# Fitting a nanobody to the ENTH domain of AP180

The starting design is a nanobody of 116 residues: QLQLVESGGGLVQAGGSMRLSCAASGSISGYFMGWHRQAPGKQRELVAAILEGVTRYDDSVKGRFTISRDNTKNTVYLQMNSLKVEDTAVYYCARLTGRGGPRDYWGQGTQVTVSS

Its target is the ENTH domain of the Arabidopsis thaliana clathrin coat assembly protein AP180: TGGGDLTTLEVAILKATSHDEEVPIDDRLVTEILGIISSKKSHAASCAAAIGRRIGRTRNWIVALKSLVLVLRIFQDGDPYFPREVLHAMKRGAKILNLSSFRDDSNSCPWDFTAFVRTFALYLDERLDCFLTGKLQR

Modelled complex:
């Protein structure tokens, strides 16, 4: 399917969700991702799928948390069809907001950070319903 | 180097309220921020944490404390209601890496004393 734009999208997602604990999510990468998914209708679905692969493969709480922050940023500022694409990806088995079983095994016993990831995912699940309802009614 | 300065502590009667502020010398946008406390003879414990609009609290303060942030003022707040004597501690603001130790940035702390 689309070659250069989809490769650029996946690379940007990987960079935005890096496991570097001392670096916040990079706003420039978020802006780049927002631009790519707005340029073609299928890119929102590709983005949701790519984030799902990232979250589903990681055992690192930083990667998981940055991925959820990225979802939030796209809900807030991104393509209006992205929330539906997240829902569709989860229905196909992607682990995006359904993270009750998430565990970080990468280090010693981090305080509550695994619980914080789960809390963030639940928060976003609530906002997903809001975005789906509000955006569809407009 | 990021500097964090806590303010707003003091003496308050049990059942009262108090609001702590943590002013940062640089941007806190996108960073995982938290409030810790250390009571005499006890270890420092995380009380509340915030990233973006998502918050989480220690069970001992749920429903009584609220963490918030204002990124335009680079400030983090802790609103403390229904204070108990057990809440007496030095309260520290921190920018957290999740591992503790030298990578975290800590304030010098502000004393909160709850009298019966």
């Amino acid at each position: 399917t689309g070659g250069g734009d989809l490769t650029t999208l996946e690379v940007a997602i990987l960079k935005a969700t890096s496991h570097d604990e001392e670096v916040p999510i990079d706003d420039r990468l978020v802006t780049e991702i927002l631009g790519i998914i707005s340029s073609k209708k299928s890119h929102a679905a590709s983005c949701a799928a790519a984030i799902g692969r990232r979250i589903g493969r990681t055992r690192n709480w930083i990667v998981a948390l940055k991925s959820l922050v990225l979802v939030l940023r796209i809900f807030q500022d991104g393509d209006p069809y992205f929330p539906r694409e997240v829902l569709h990806a989860m229905k196909r088995g992607a682990k995006i907001l359904n993270l009750s079983s998430f565990r970080d095994d990468s280090n010693s016993c981090p305080w509550d950070f695994t619980a914080f990831v789960r809390t963030f995912a639940l928060y976003l699940d609530e906002r997903l319903d809001c975005f789906l309802t509000g955006k569809l009614q407009r | 180097q990021l500097q964090l300065v806590e303010s707003g502590g003091g003496l308050v009667q049990a059942g009262g309220s108090m609001r702590l502020s943590c002013a940062a010398s640089g941007s806190i946008s996108g960073y995982f921020m938290g409030w810790h406390r250390q009571a005499p003879g006890k270890q420092r414990e995380l009380v509340a944490a915030i990233l973006e609009g998502v918050t989480r609290y220690d069970d001992s303060v749920k429903g009584r404390f609220t963490i918030s942030r204002d990124n335009t003022k680079n400030t983090v707040y802790l609103q403390m209601n229904s204070l108990k004597v057990e809440d007496t501690a030095v309260y520290y603001c921190a920018r957290l890496t999740g591992r503790g130790g030298p990578r975290d940035y800590w304030g010098q702390g502000t004393q909160v004393t709850v009298s019966s």

Numbering is sequential along each chain and follows no antibody scheme. The binder's CDR2 loop lies across a hydrophobic, helical surface, with Leu51 against target Leu65, Val69, Phe116 and Phe120, and Val54 against target Phe116, Phe120 and Tyr123. In CDR1, Phe32 meets target Trp61, Phe113 and Phe116, while Arg99 in CDR3 forms a salt bridge with target Glu21.

All structures and outcomes here are computed predictions, and real binding may differ.

## p.Val54Phe and p.Gly98Phe

Problem: What happens when phenylalanines replace Val54 in CDR2 and Gly98 in CDR3?

Solution: Predicted binding is reduced. Binder Phe54 adds target Thr119 to valine's contacts. Where glycine only grazed the surface, Phe98 reaches target Trp61, Ile62, Leu65 and Lys66 and forms a backbone hydrogen bond with Glu21. However, the binder shifts and its Leu51 loses target Val69 and Phe116, which may outweigh the gains.

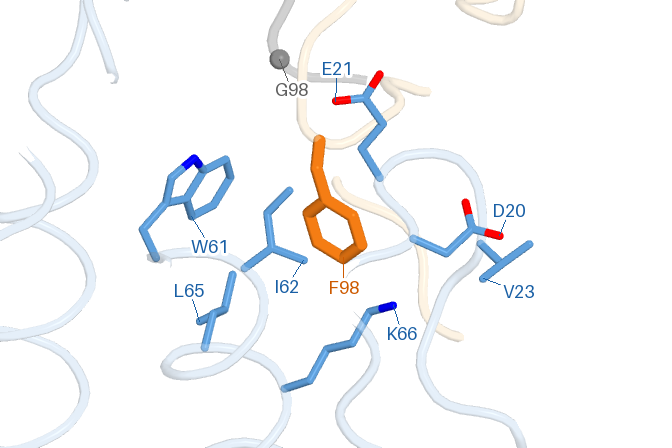
Mutation p.Gly98Phe, with the old binder overlaid on the new pose, shows the old residue in gray, the new in orange, and target residues including Glu21, Trp61 and Leu65 in blue. Here and below, any dashes link polar atoms that lie close in one sampled model; the description keeps to bonds found in a majority of the models.

## p.Gly53Leu and p.Thr97Met

Problem: How does the starting design respond to leucine at 53 in CDR2 and methionine at 97 in CDR3?

Solution: The variant underperforms badly in silico. Gly53 previously skimmed target Tyr123, and Thr97 target Glu21, Glu22 and Trp61. Now the binder cannot be placed reliably. Either site might lack room for a longer side chain.

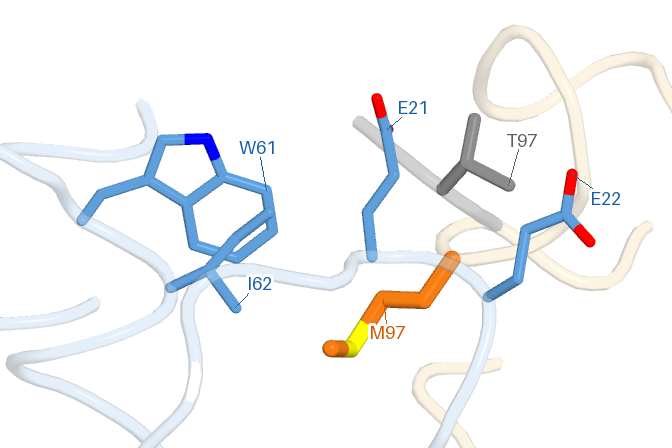
Mutation p.Thr97Met is shown with target Glu21, Glu22, Trp61 and Ile62.

## p.Thr55His

Problem: What does histidine do in place of Thr55 in CDR2?

Solution: It is inferior by the score. Both residues only brush target Phe116 and Thr119. Elsewhere, binder His36 gains a hydrogen bond to target Trp111, while binder Phe32 and Glu52 lose target Trp61 and Leu72, respectively, so the cost may be indirect.

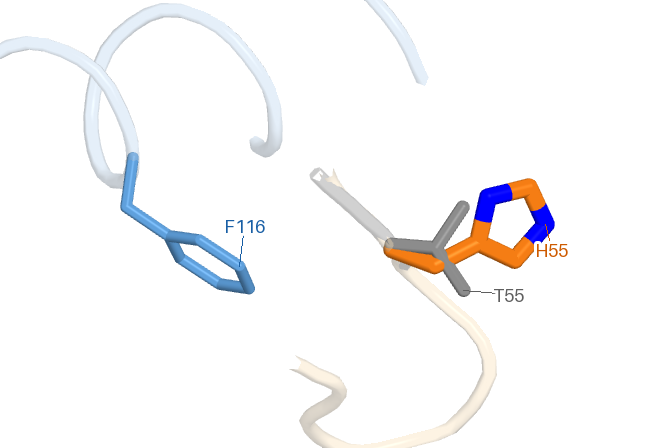
Mutation p.Thr55His appears beside target Phe116.

## p.Asp104Tyr

Problem: What follows from exchanging the acidic Asp104 in CDR3 for tyrosine?

Solution: Predicted binding is improved, making this the best design so far. Neither residue contacts the target steadily, but binder Phe32 gains target Leu65 and framework Leu46 gains target Phe113. The mutation may act by changing how CDR3 settles.

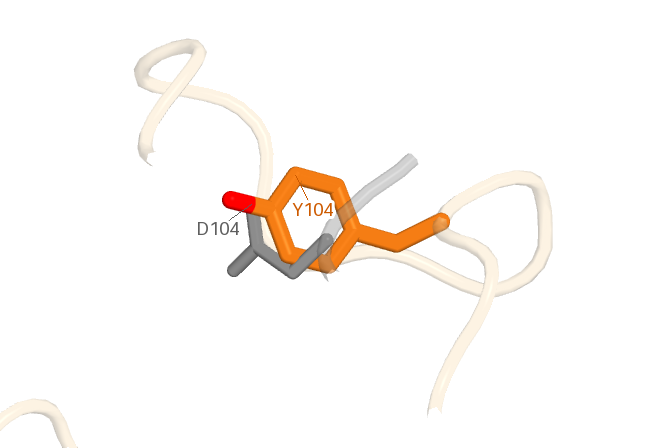
Mutation p.Asp104Tyr has no target residue close enough to draw.

## p.Arg56Asn and p.Arg103Tyr

Problem: With Tyr104 retained, what if Arg56 in CDR2 becomes asparagine and Arg103 in CDR3 becomes tyrosine?

Solution: The pair underperforms in silico. Binder Asn56 keeps target Trp111 and Phe116 but loses Ala115 and Thr119. Tyr103 finds target Phe113, where arginine had no steady partner. Shorter reach at 56 could be responsible, though the mutations are not separated.

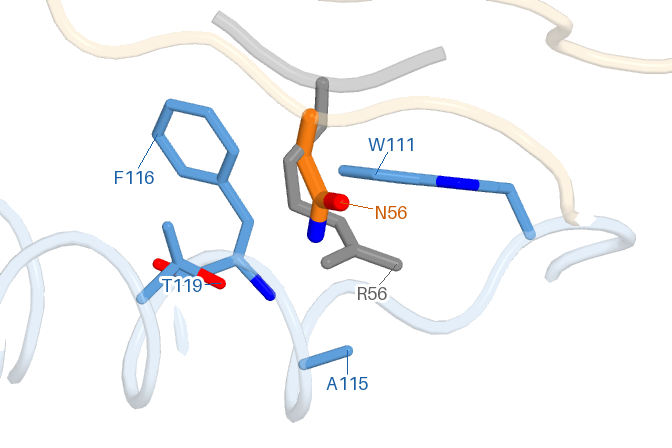
Mutation p.Arg56Asn is shown with target Trp111, Ala115, Phe116 and Thr119.

## p.Phe32Tyr and p.Arg56Tyr

Problem: How do tyrosines fare at 32 in CDR1 and 56 in CDR2?

Solution: This variant is superior by the score, and both are carried forward. Binder Tyr32 keeps target Phe113 and Phe116 but releases Trp61 and Leu65. Tyr56 keeps target Ala115 and Phe116 but releases Trp111 and Thr119. Meanwhile, binder Leu96 gains target Val23 and Trp61. An uncharged ring at 56 may suit its nonpolar neighbors, but neither mutation can take the credit alone.

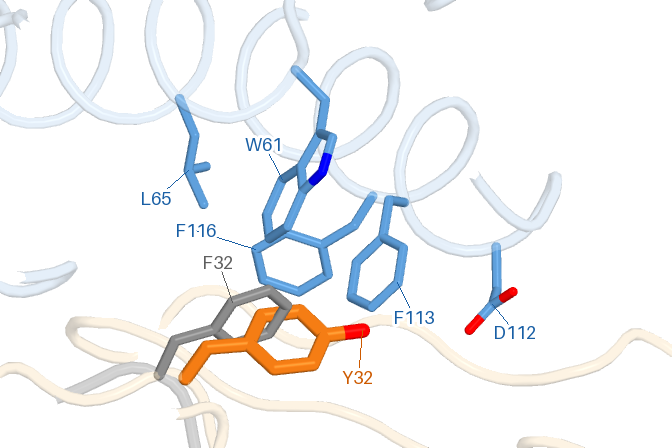
Mutation p.Phe32Tyr appears with target Trp61, Leu65, Phe113 and Phe116.

## p.Thr55Asn and p.Pro102Phe

Problem: What comes of pairing asparagine at 55 in CDR2 with phenylalanine at 102 in CDR3?

Solution: Predicted binding is sharply reduced. Binder residue 55 stays peripheral, while residue 102 leaves target Phe113 for Glu21, Ser108, Cys109 and Pro110. The binder moves, and its Tyr31 loses target Pro24. Removing proline's backbone constraint may reshape CDR3.

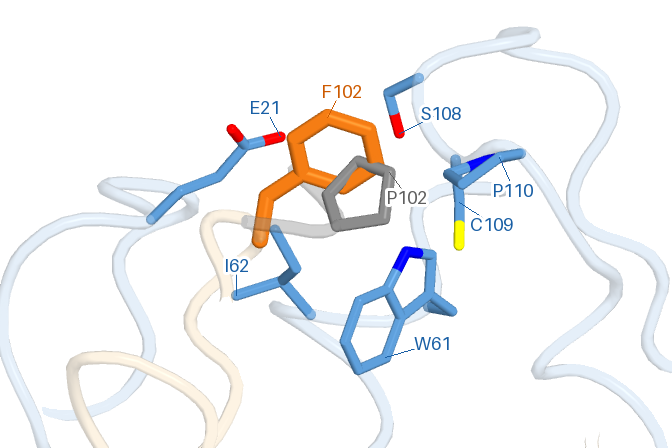
Mutation p.Pro102Phe is shown near target Glu21, Ser108, Cys109 and Pro110, with the old binder overlaid on the new pose.

## p.Leu51Phe and p.Val54Thr

Problem: Within CDR2, what happens if Leu51 becomes aromatic and Val54 becomes polar?

Solution: The result is far inferior by the score. Leu51 and Val54 together covered target Leu65, Val69, Phe116, Phe120 and Tyr123, and no dependable arrangement emerges without them. Extra bulk, a buried hydroxyl, or both could be responsible.

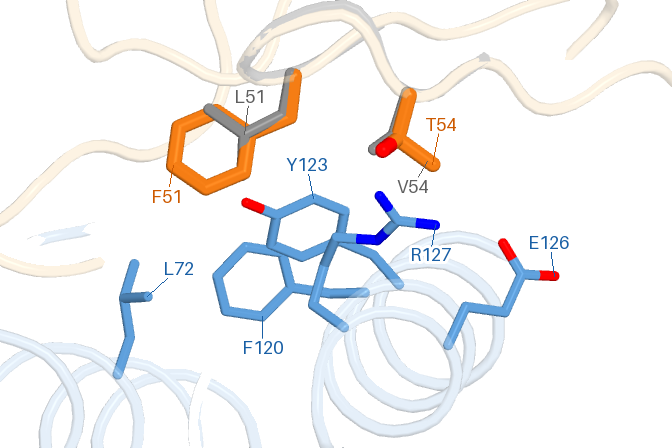
Mutations p.Leu51Phe and p.Val54Thr appear near target Leu72, Phe120 and Tyr123, with the old binder overlaid on the new pose.

## p.Leu51Phe

Problem: What does phenylalanine at 51 do on its own?

Solution: It greatly reduces predicted binding, and the binder's placement is again uncertain, so this mutation is enough to disrupt the modelled complex. Branched leucine probably fits among target Leu65, Val69, Phe116 and Phe120 in a way that a larger, flat ring cannot.

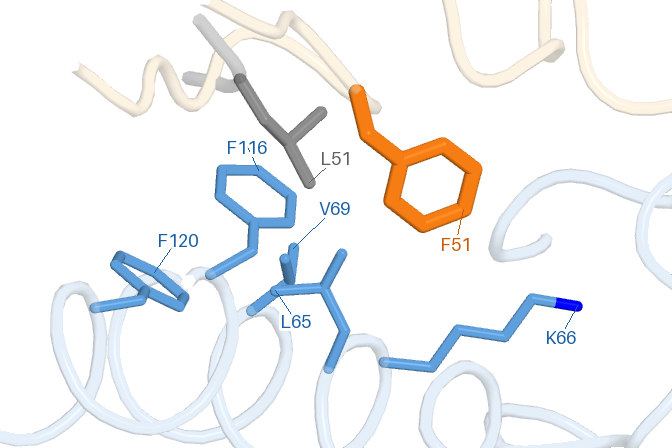
Mutation p.Leu51Phe is shown among target Leu65, Val69, Phe116 and Phe120.

## p.Tyr32Val and p.Thr55Leu

Problem: How do aliphatic side chains serve at 32 in CDR1 and 55 in CDR2?

Solution: In silico, they underperform the best design so far. Binder Val32 keeps target Phe116 but trades Phe113 for Trp111, while Leu55 hardly reaches target Thr119. Binder Leu96 also loses target Val23. The added hydrophobic surface at 55 seems to find little to cover, although either mutation could carry the cost.

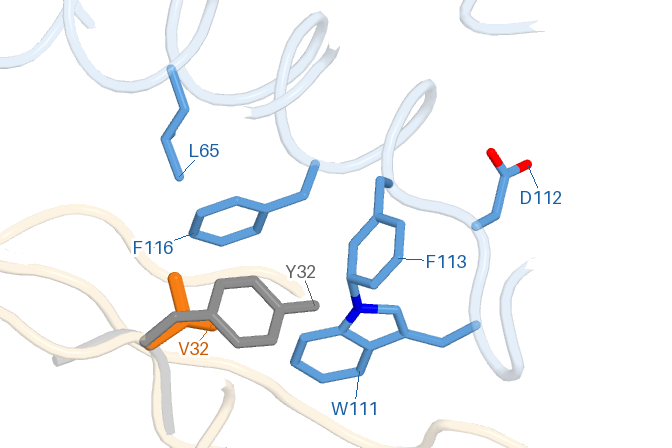
Mutation p.Tyr32Val appears with target Trp111, Phe113 and Phe116.

## p.Ile28Val

Problem: What is the effect of trimming one carbon from Ile28 in CDR1?

Solution: Predicted binding is reduced. Neither residue has a steady target partner, so direct contacts do not explain the result. Isoleucine may support the loop from within.

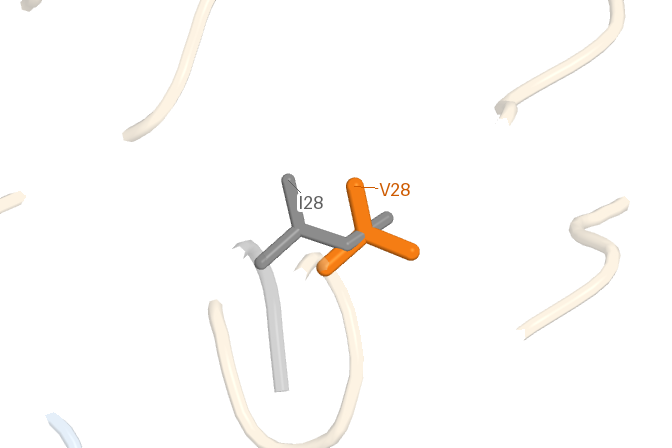
Mutation p.Ile28Val is shown with no target residue in range.

## p.Leu96Tyr

Problem: How does tyrosine compare with leucine at 96 in CDR3?

Solution: By the score, tyrosine is inferior. It keeps target Trp61 but exchanges Val23 and Phe113 for Glu21 and Ile62 as the binder shifts. The smaller, wholly nonpolar leucine may fit better between target Trp61 and Phe113.

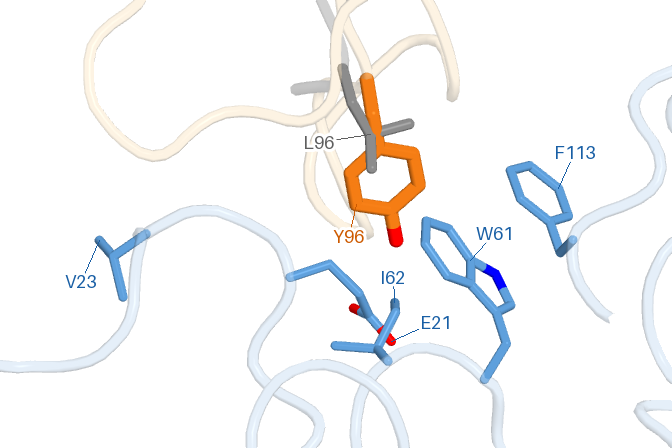
Mutation p.Leu96Tyr appears with target Glu21, Val23, Trp61, Ile62 and Phe113.

## p.Val54Phe and p.Gly100Ile

Problem: What if phenylalanine at 54 in CDR2 comes with isoleucine at 100 in CDR3?

Solution: The variant underperforms by a wide margin in silico. Binder Phe54 again adds target Thr119, and Ile100 reaches target His19, Glu21 and Asn60, where glycine had no lasting contact. Yet the pose changes, with binder Leu51 losing target Phe120 and binder Tyr56 losing target Ala115. Both variants containing Phe54 disturb Leu51, which suggests crowding, though neither isolates it.

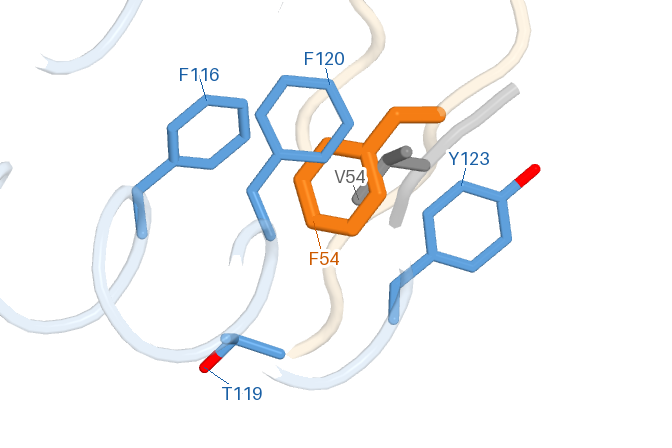
Mutation p.Val54Phe is shown with target Phe116, Thr119, Phe120 and Tyr123.

## p.Tyr31Ile and p.Gly98Phe

Problem: What results from isoleucine at 31 in CDR1 together with phenylalanine at 98 in CDR3?

Solution: Predicted binding is reduced. Binder Phe98 gains target Trp61, Ile62 and Lys66, but Ile31 gives up tyrosine's contact with target Pro24. Aromatic rings often pair well with proline, so that loss may matter, as may the loss of glycine's flexibility.

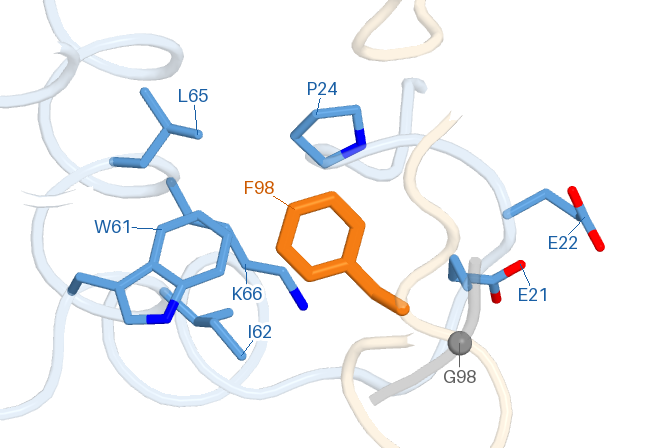
Mutation p.Gly98Phe appears with target Trp61, Ile62, Leu65 and Lys66.

## p.Arg99Asn

Problem: What happens when neutral asparagine replaces Arg99 in CDR3?

Solution: Predicted binding is essentially unchanged, and arginine stays. In the best design so far it only grazes target Glu21, so there is probably little to lose. Asparagine finds no steady partner.

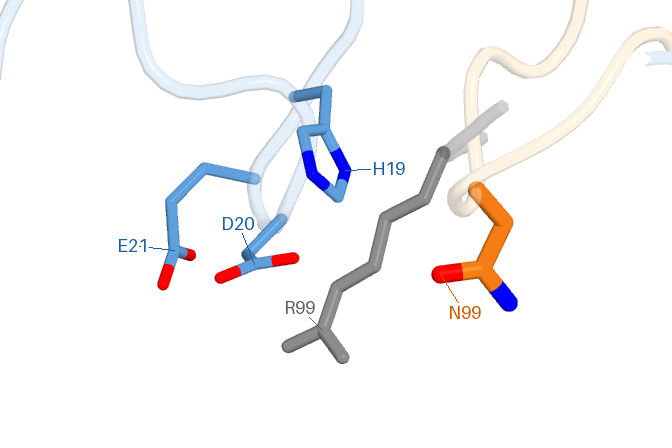
Mutation p.Arg99Asn is shown near target His19, Asp20 and Glu21.

## p.Tyr31Gln and p.Pro102Ser

Problem: How do polar residues fare at 31 in CDR1 and 102 in CDR3?

Solution: Together they are inferior by the score. Binder Gln31 still meets target Pro24, but Ser102 loses proline's contact with target Phe113, and binder Ala49 loses target Phe116. Poorer coverage of these rings may explain the decline.

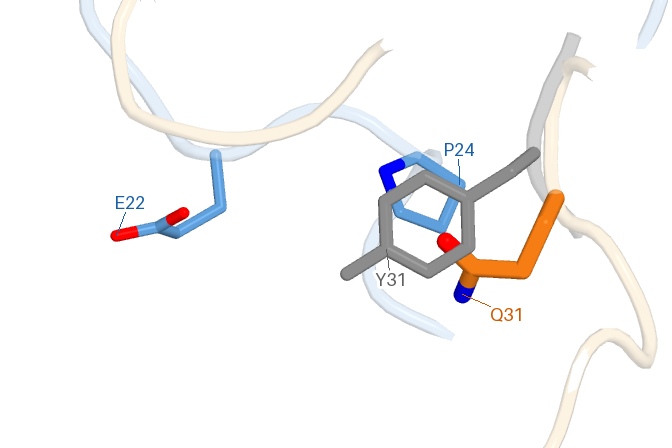
Mutation p.Tyr31Gln appears beside target Glu22 and Pro24.

## p.Tyr32Pro

Problem: What does proline do in place of Tyr32 in CDR1?

Solution: It outperforms the best design so far in silico and is kept. The binder shifts, and its residue 32 moves from target Phe113 and Phe116 to Trp61 and Ile62. Neighboring binder Tyr31 now rests on target Glu22 and hydrogen bonds to its backbone. Proline may hold CDR1 in a shape that suits this position.

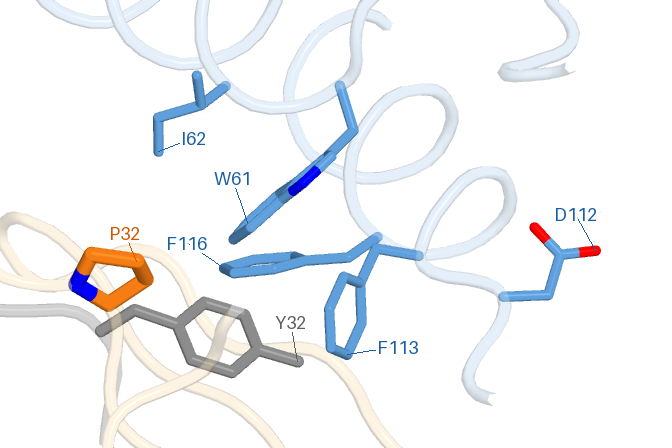
Mutation p.Tyr32Pro is shown with target Trp61, Ile62, Phe113 and Phe116.

## The design with p.Phe32Pro, p.Arg56Tyr and p.Asp104Tyr

The best design overall is: QLQLVESGGGLVQAGGSMRLSCAASGSISGYPMGWHRQAPGKQRELVAAILEGVTYYDDSVKGRFTISRDNTKNTVYLQMNSLKVEDTAVYYCARLTGRGGPRYYWGQGTQVTVSS

Its predicted binding is greatly improved over the start, although the modelled interface is only moderately confident.

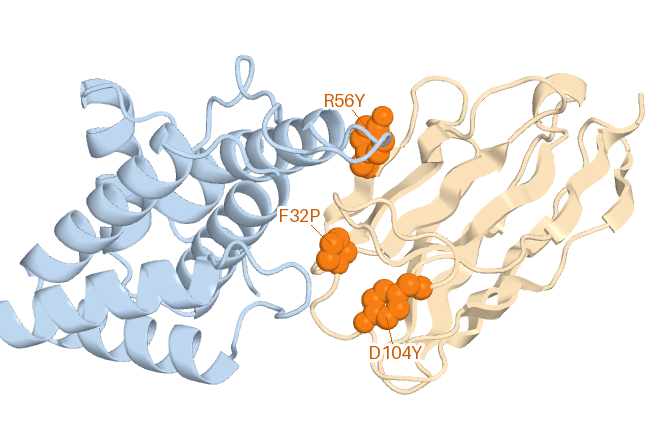
The final complex shows the target in pale blue and the binder in pale orange, with side chains that differ from the start as orange spheres.

## What this target wants from a binder

The predictions favor a closely fitted hydrophobic CDR2. Binder Leu51 covers target Leu65, Val69, Phe116 and Phe120, and compact Val54 meets target Phe120 and Tyr123. Aromatic Tyr56, adopted as part of a pair, lies on target Ala115 and Phe116.

Beside this patch, they favor proline at binder position 32 against target Trp61 and Ile62, tyrosine at 31 against target Glu22 and Pro24, and leucine at 96 among target Trp61, Phe113 and Phe116. Framework His36, Arg44 and Trp106 surround target Trp111. Tyrosine is preferred to aspartate at binder position 104, apparently indirectly.

The target's acidic loop takes polar and basic partners in the final model. Binder Arg95 pairs with target Glu22, and binder Arg99 with target Glu21 and Glu22, although Arg99 is replaceable in an earlier pose.

The predictions disfavor phenylalanine at binder position 51 most clearly, and also tyrosine at 96, histidine at 55 and valine at 28. Phenylalanine at 54, bulky replacements for the loop glycines and removal of Pro102 look unfavorable too, but only paired mutations support this. Preserving the fit around binder Leu51 appears to matter more than adding contacts nearby.